# Mutating an antibody Fv against ribosomal protein bL17

The target is bacterial large ribosomal subunit protein bL17: MKKLNVNAAHRLSMMRGMAESIIMTEKIETTVAKAKFLRGFVEKIITTAKASGIHPRRQAARHIKSREAMAKLFKELGPRYKDRPGGYTRIIRLGSRQGDGAQICRIELVK

The starting Fv, with heavy (HC) and light (LC) chains each numbered sequentially: VH: EVQLVQSGAEVKKPGASVKVSCKASGYTFTDSFMYWVRQAPGQGLEWIGEIGTKYGGPNFNEKFKSRATLTVDTSTSTAYLELSSLRSEDTAVYYCARYPSLDYWGQGTLVTVSS VL: DIQMTQSPSSLSASVGDRVTITCKASQNIRYELAWFQQKPGKAPKGLIRSASTLQSGVPSRFSGSGSGTDFTLTISSLQPEDFATYYCQQYYKDPWTFGQGTKVEIK

Predicted starting complex, target first:
Amino acid sequence: MKKLNVNAAHRLSMMRGMAESIIMTEKIETTVAKAKFLRGFVEKIITTAKASGIHPRRQAARHIKSREAMAKLFKELGPRYKDRPGGYTRIIRLGSRQGDGAQICRIELVK
Amino acid sequence: EVQLVQSGAEVKKPGASVKVSCKASGYTFTDSFMYWVRQAPGQGLEWIGEIGTKYGGPNFNEKFKSRATLTVDTSTSTAYLELSSLRSEDTAVYYCARYPSLDYWGQGTLVTVSS
Amino acid sequence: DIQMTQSPSSLSASVGDRVTITCKASQNIRYELAWFQQKPGKAPKGLIRSASTLQSGVPSRFSGSGSGTDFTLTISSLQPEDFATYYCQQYYKDPWTFGQGTKVEIK
Repeated sequence: MKKLNVNAAHRLSMMRGMAESIIMTEKIETTVAKAKFLRGFVEKIITTAKASGIHPRRQAARHIKSREAMAKLFKELGPRYKDRPGGYTRIIRLGSRQGDGAQICRIELVK
Repeated sequence: EVQLVQSGAEVKKPGASVKVSCKASGYTFTDSFMYWVRQAPGQGLEWIGEIGTKYGGPNFNEKFKSRATLTVDTSTSTAYLELSSLRSEDTAVYYCARYPSLDYWGQGTLVTVSS
Repeated sequence: DIQMTQSPSSLSASVGDRVTITCKASQNIRYELAWFQQKPGKAPKGLIRSASTLQSGVPSRFSGSGSGTDFTLTISSLQPEDFATYYCQQYYKDPWTFGQGTKVEIK
């Protein structure tokens, strides 16, 4: 039996890992291309964490597996951004990477 | 075991520059940020800035921005703080620490600025 | 800049005592407060982050509480190895700032 979309599953796993990193550290360095996708991905997760109850926690748990990250997401980040309609992250450009010239950046949570 | 080992004590005259190194081992260097903090004798702690260890993106306390340079060398897993135009009030122990939890600190580097 | 003010500046206590140190921020910093312990001649050591989350390897006699502007570090039963200076630190807004420290001396 042949696995479909192995590369897509691998990319999703990477995005989940990066989202956990942003939740825990509130900033990472990456490429601009990855940061633009990650911004939408992590902001949806934070928006979910603004609501109370079991439904939001189950929804977020589809992507965030670490107990520590889930705790921070709901106890700190959700309440932090409760009155903000969106835009919980910003992308700060750092220039080009040698070799392939990829644009690099820092993506971080807005204070 | 995670270790941050800093360069040795330095004595400088006012107006000179100093470069403090912080060599990391026991973890993946490029997965974090490195923080720099100083402590003047008998005083509290003061944040200088931070640097991303993957691509070397710095962020400074504005107080130091004009005189401080933060760099990393990923091939040696080493972070550097350079502070220029030294004054006597820059006499302090300089520490590096691993972000985010600041769970591991270097042993400190005493920089003495005297005429 | 956000000023962090600790109380008291120093205290003396006996082994087994409950010790309470307070930290006040000049503006709301939510939960974005850490506590550090520093022994003479040593680098600081992280105790607590996010106001109340104990760092790995830190004894359970240490606890933190508070949010907004008023925070507390508590040592429930002081031990001889707890002789140190304690600092609070906000990481809510740049520049990150520290309290002036509280020196804990064992009687």

All structures here are computer models, and the effects on binding are predicted from them rather than measured.

## 1. HC Y55L

HC Y55, in CDR-H2, lies against target E29, T30, R97 and I104 and hydrogen-bonds to R97. With leucine here, predicted affinity drops, so the starting Fv remains the template. Leucine keeps the backbone hydrogen bond to target E29 and most of the packing, but loses R97. It probably cannot cover this surface as a flat ring does.

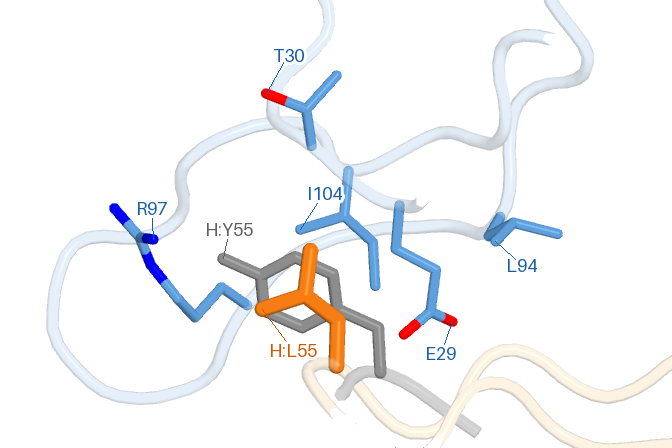
HC Y55L near target E29, T30, R97 and I104, with the old side chain gray, the new one orange and target residues blue. Here and below, any dashes link polar atoms that lie close in one sampled model; some don't hold up in repeat predictions, and the text doesn't count them.

## 2. HC Y99E and LC R30G

HC Y99 rests on target T25 and K27 and hydrogen-bonds to the T25 backbone, while LC R30 touches the like-charged target R80. This candidate is instructive because it is predicted to impair binding severely, and it is dropped. No reliable pose emerges. Both mutations remove large contacting side chains, so either could be responsible.

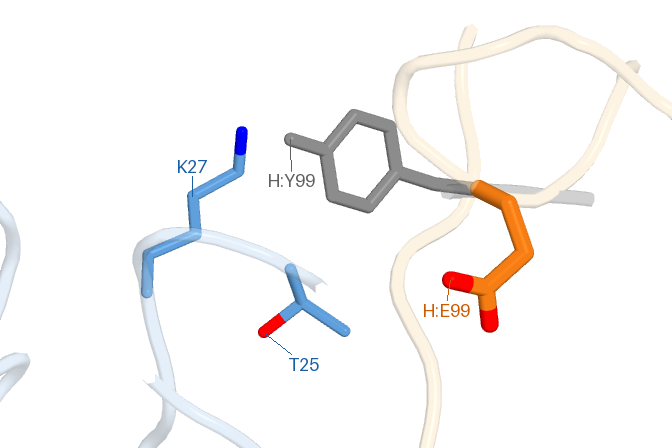
HC Y99E, overlaid on the template's pose, beside target T25 and K27.

## 3. LC R49L and LC S50F

LC R49, a framework residue, has no steady target contact, and LC S50 hydrogen-bonds to target E76. The computed outcome is a less stable complex, so the template stands. The Fv docks differently, with LC F50 against target R84, R90 and V110 and LC L49 grazing R90. Two greasy side chains may suit the area around E76 poorly.

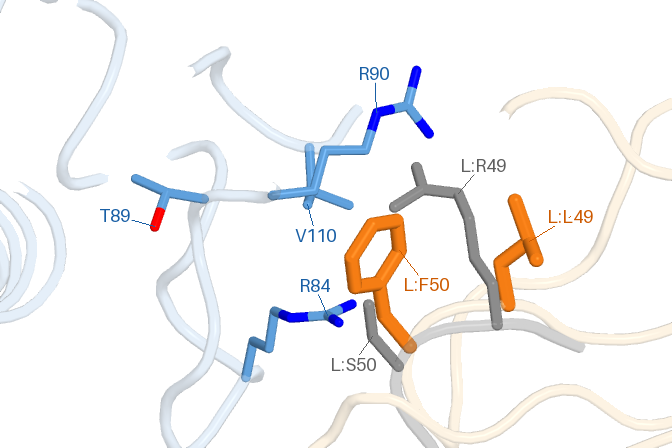
LC R49L and S50F near target R84, R90 and V110, with the template overlaid on the candidate's pose.

## 4. LC Y31T and LC E32F

LC Y31 makes no steady contact. LC E32 forms salt bridges with target R80 and K111 but also sits near the acidic E26. With both mutations, predicted affinity rises, and this candidate becomes the template.

LC F32 now lies against target R80 and K111, while LC T31 stays out of contact. LC R30 gains a hydrogen bond to the R80 backbone, and LC Y92 meets K111. Covering those long side chains with a ring, free of repulsion from E26, plausibly outweighs the salt bridges, though neither mutation is tested alone.

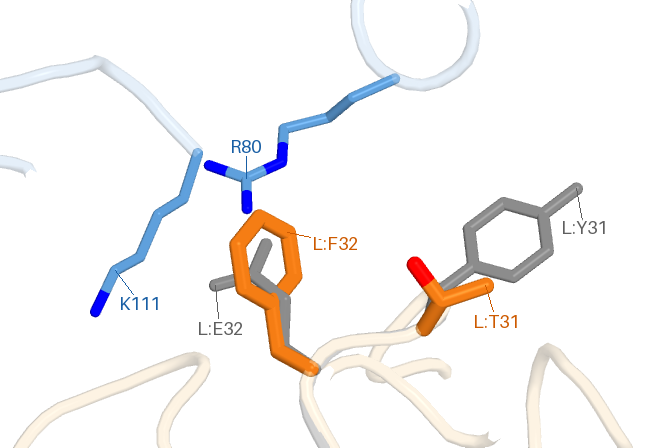
LC Y31T and E32F with target R80 and K111, the previous template overlaid on the candidate's pose.

## 5. LC R30S and LC R49Q

In this template, LC R30 bonds to the target R80 backbone, and LC R49 forms a salt bridge with target E76, close to the like-charged K72. Replacing both arginines is expected to impair binding, so they stay. Neither new side chain holds a steady contact. The lost polar interactions probably explain the drop, in unknown proportions.

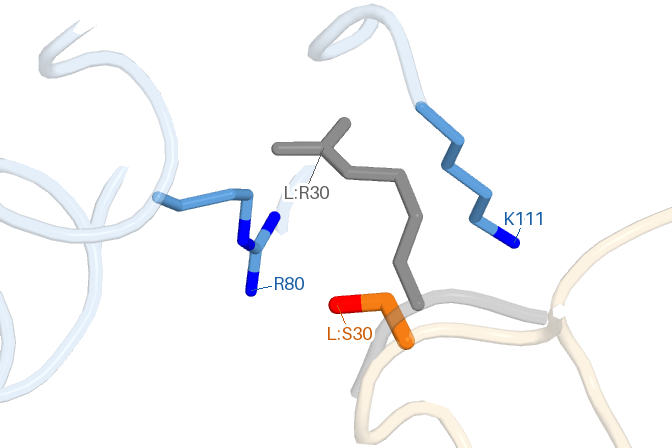
LC R30S beside target R80 and K111.

## 6. HC G52A and HC Y55F

HC G52 only brushes target E29, while HC Y55 spans E29, T30, R97 and I104. The modelled result is a heavily destabilized complex, and the pair is discarded. No convincing pose forms. An added methyl could crowd CDR-H2, or the lost hydroxyl could matter, and this candidate cannot separate the two.

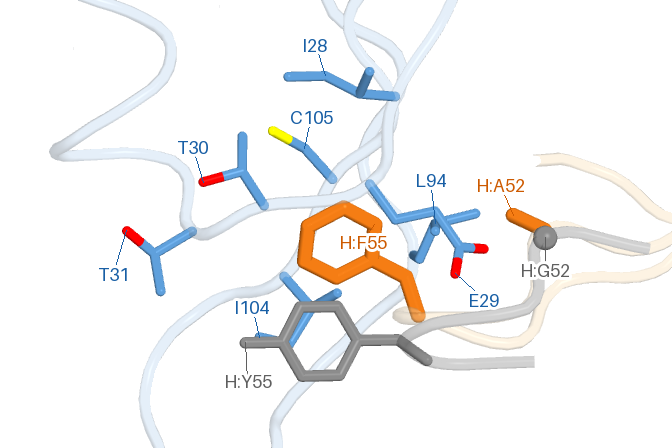
HC G52A and Y55F, overlaid on the template's pose, near target I28, E29, T30 and I104.

## 7. HC D31H and HC G52R

HC D31 and HC G52 lightly touch target T25 and E29, respectively. With these mutations, affinity is predicted to fall sharply, and the template is kept. The Fv shifts, putting HC H31 on target L94 and HC R52 on I92, near the positive R90. Arginine may simply not fit where glycine sat, although the histidine could contribute.

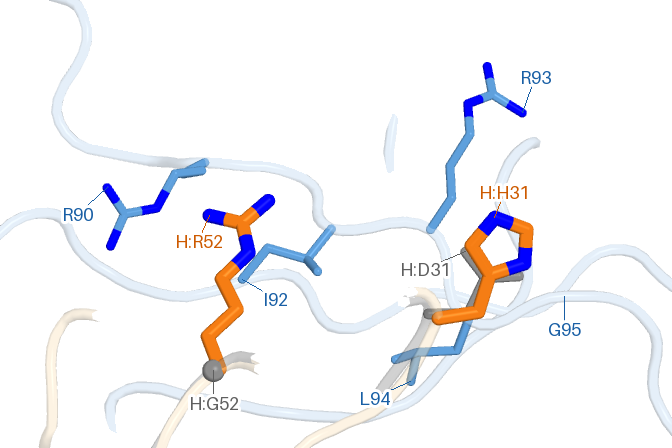
HC D31H and G52R near target R90, I92 and L94, with the template overlaid on the candidate's pose.

## 8. HC F33E

HC F33 sits against target K27, I28 and R106. This mutation is informative because it alone is predicted to damage binding badly, and it is not kept. The model finds no dependable pose. Glutamate might seem a natural partner for lysine and arginine, but this strand surface apparently needs a ring's broad contact. Neighboring acids, target E29 and HC E50, may also repel it.

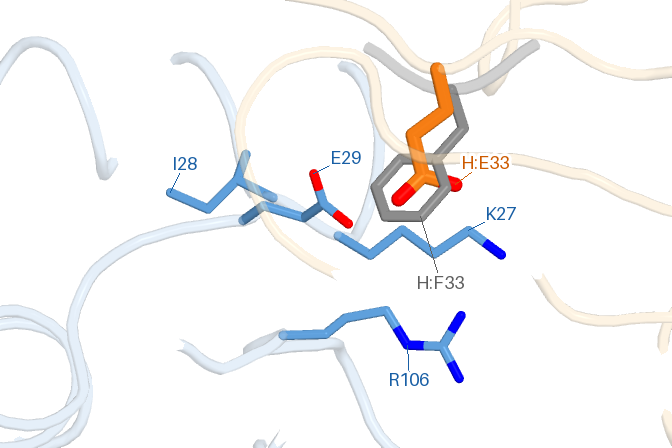
HC F33E, overlaid on the template's pose, with target K27, I28, E29 and R106.

## 9. HC G57M

HC G57 contributes only a backbone hydrogen bond to target E29. Methionine here stabilizes the modelled complex, giving a new template. The backbone bond survives, and the side chain reaches across E29 to target L94 and I104. A flexible nonpolar chain likely helps by covering a hydrophobic patch that glycine leaves open.

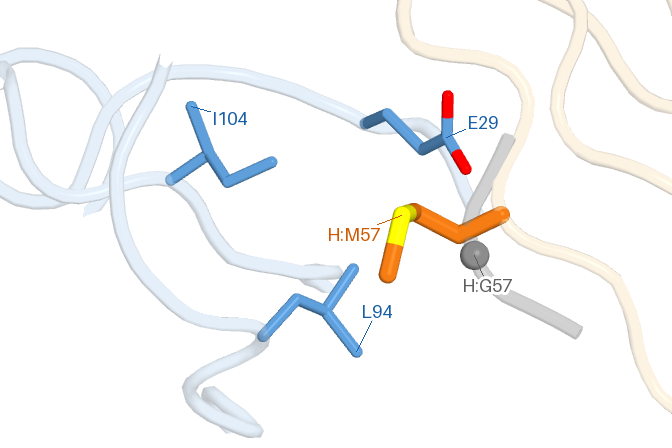
HC G57M with target E29, L94 and I104.

## 10. HC D31R and HC F33Y

HC D31 now skims target M18, S21, T25 and I28, and HC F33 contacts K27, I28, E29 and R106. With both replaced, predicted affinity increases, and the pair joins the template. HC R31 lies along the target helix at G17, M18 and S21, while HC Y33 keeps the ring's contacts. Arginine's longer reach is a plausible cause, but the tyrosine may share the credit.

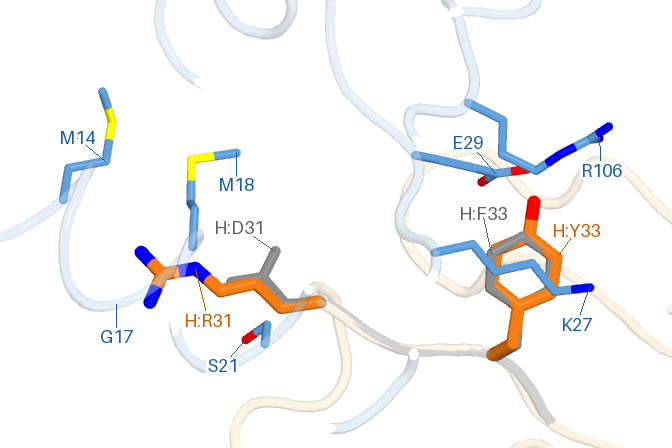
HC D31R and F33Y with target G17, M18, S21, K27, E29 and R106.

## 11. LC T53N

LC T53, in CDR-L2, leans on target E76. Swapping it for asparagine leaves predicted binding about the same, so the template is unchanged. LC N53 hydrogen-bonds to E76 and also touches target K75. An exposed hydrogen bond may gain little over the one to water that it replaces.

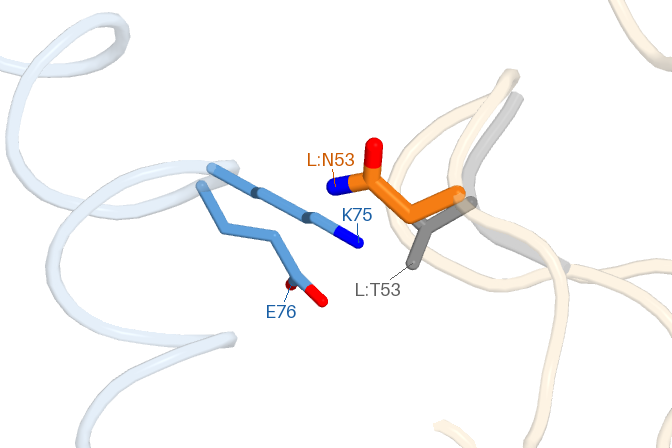
LC T53N next to target K75 and E76.

## 12. LC F32E and LC Y91G

LC F32 covers target R80 and K111, and LC Y91 bonds to K111 through its backbone. The predicted outcome is a much less stable complex, and neither mutation is kept. LC E32 touches only K111, and LC G91 retains the backbone bond. LC R30 loses its bond to target R80, and HC Y99 loses target M24 and T25. Removing both rings probably loosens the interface more widely, though their separate costs are unknown.

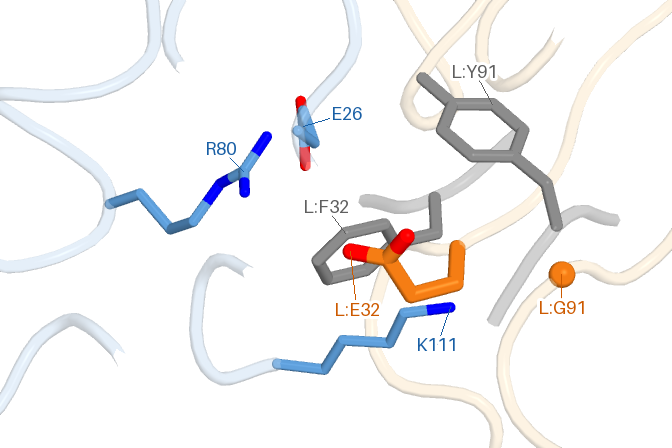
LC F32E and Y91G with target E26, R80 and K111.

## 13. HC Y55F

HC Y55 still lies over target E29, T30, R97 and I104, hydrogen-bonding to R97. With phenylalanine, affinity is expected to stay roughly put, and tyrosine remains in the template. The R97 hydrogen bond goes, but the packing is intact. Set beside HC Y55L, this suggests the ring matters more than the hydroxyl. It also points to HC G52A as the problem in candidate 6, albeit on a different template.

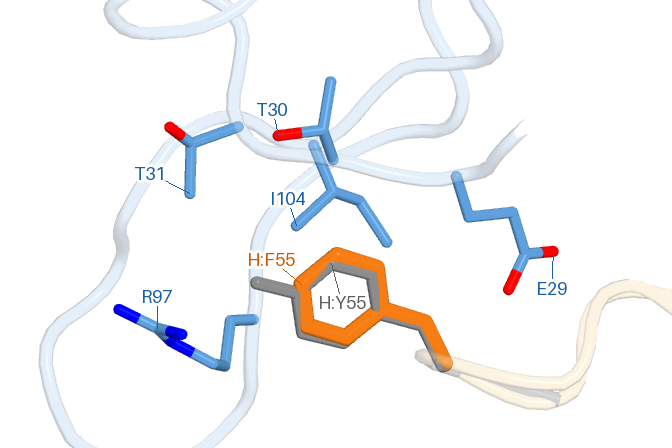
HC Y55F with target E29, T30, R97 and I104.

## 14. HC S32G and HC P100T

HC S32 grazes target T25 and I28, while HC P100 rests on T25 and E26. This pair hardly moves predicted binding and is not carried forward. HC G32 remains a marginal contact, and HC T100 keeps only E26. HC Y35 picks up target K27 as HC R31 loses M18, so small gains and losses may cancel.

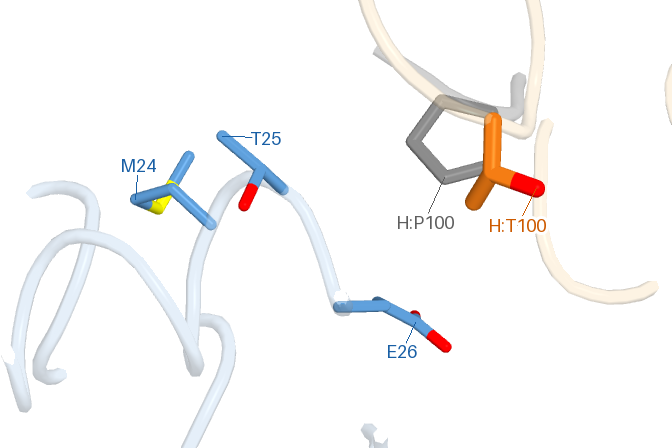
HC P100T beside target M24, T25 and E26.

## 15. HC G52N and HC Y99H

HC G52 makes slight contact with target E29, and HC Y99 sits on M24 and T25. The computed effect is strong destabilization, so the template holds. HC N52 and HC Y33 gain hydrogen bonds to E29. However, HC H99 loses target M24, HC R31 loses G17 and M18, and HC Y33 loses I28. A side chain at HC 52 may push the loops out of place, or the smaller ring at HC 99 may be the cause.

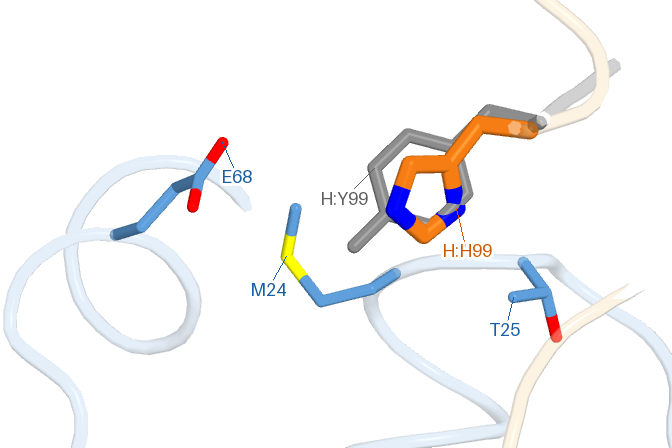
HC Y99H near target M24, T25 and E68.

## What the predictions favor

The best design is candidate 10, carrying HC D31R, F33Y and G57M plus LC Y31T and E32F. It has a confidently modelled interface and is predicted to bind much better than the starting Fv.

Its sequence: VH: EVQLVQSGAEVKKPGASVKVSCKASGYTFTRSYMYWVRQAPGQGLEWIGEIGTKYGMPNFNEKFKSRATLTVDTSTSTAYLELSSLRSEDTAVYYCARYPSLDYWGQGTLVTVSS VL: DIQMTQSPSSLSASVGDRVTITCKASQNIRTFLAWFQQKPGKAPKGLIRSASTLQSGVPSRFSGSGSGTDFTLTISSLQPEDFATYYCQQYYKDPWTFGQGTKVEIK

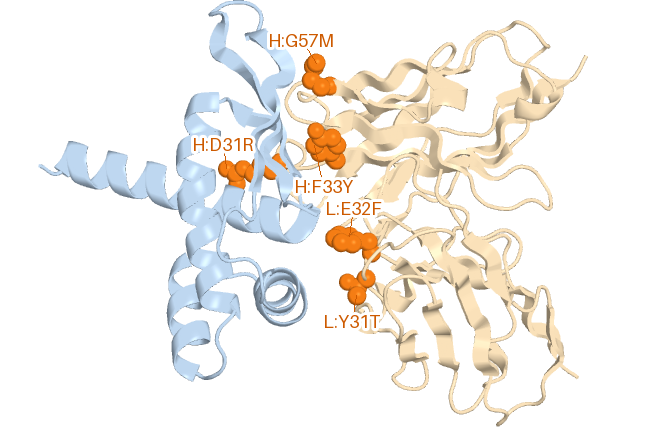
The final complex, with the target pale blue, the Fv pale orange and side chains that differ from the start as orange spheres.

On the target's strands, the predictions favor aromatic rings at HC 33, over K27, I28 and R106, and at HC 55, over T30, R97 and I104. Methionine at HC 57 adds coverage of target L94 and I104. Preserve the backbone bonds from HC 54–57 to target E29 and the salt bridge from HC E50 to target K27.

On the helices, the favored design places a long arginine at HC 31 along target G17, M18 and S21, and tyrosine at HC 99 on M24 and T25. Target R80 and K111 appear to suit a ring at LC 32, flanked by LC R30, Y91 and Y92, while LC R49 pairs with target E76. Support for these choices comes from paired mutations and is less certain.

Avoid trading interface rings for acids just because the target is basic nearby, and keep LC 49 and 50 polar. Leave HC G52 alone too: every candidate that changes it is predicted to bind far worse, although each carries a second mutation. Overall, the models seem to reward well-fitted packing more than extra hydrogen bonds.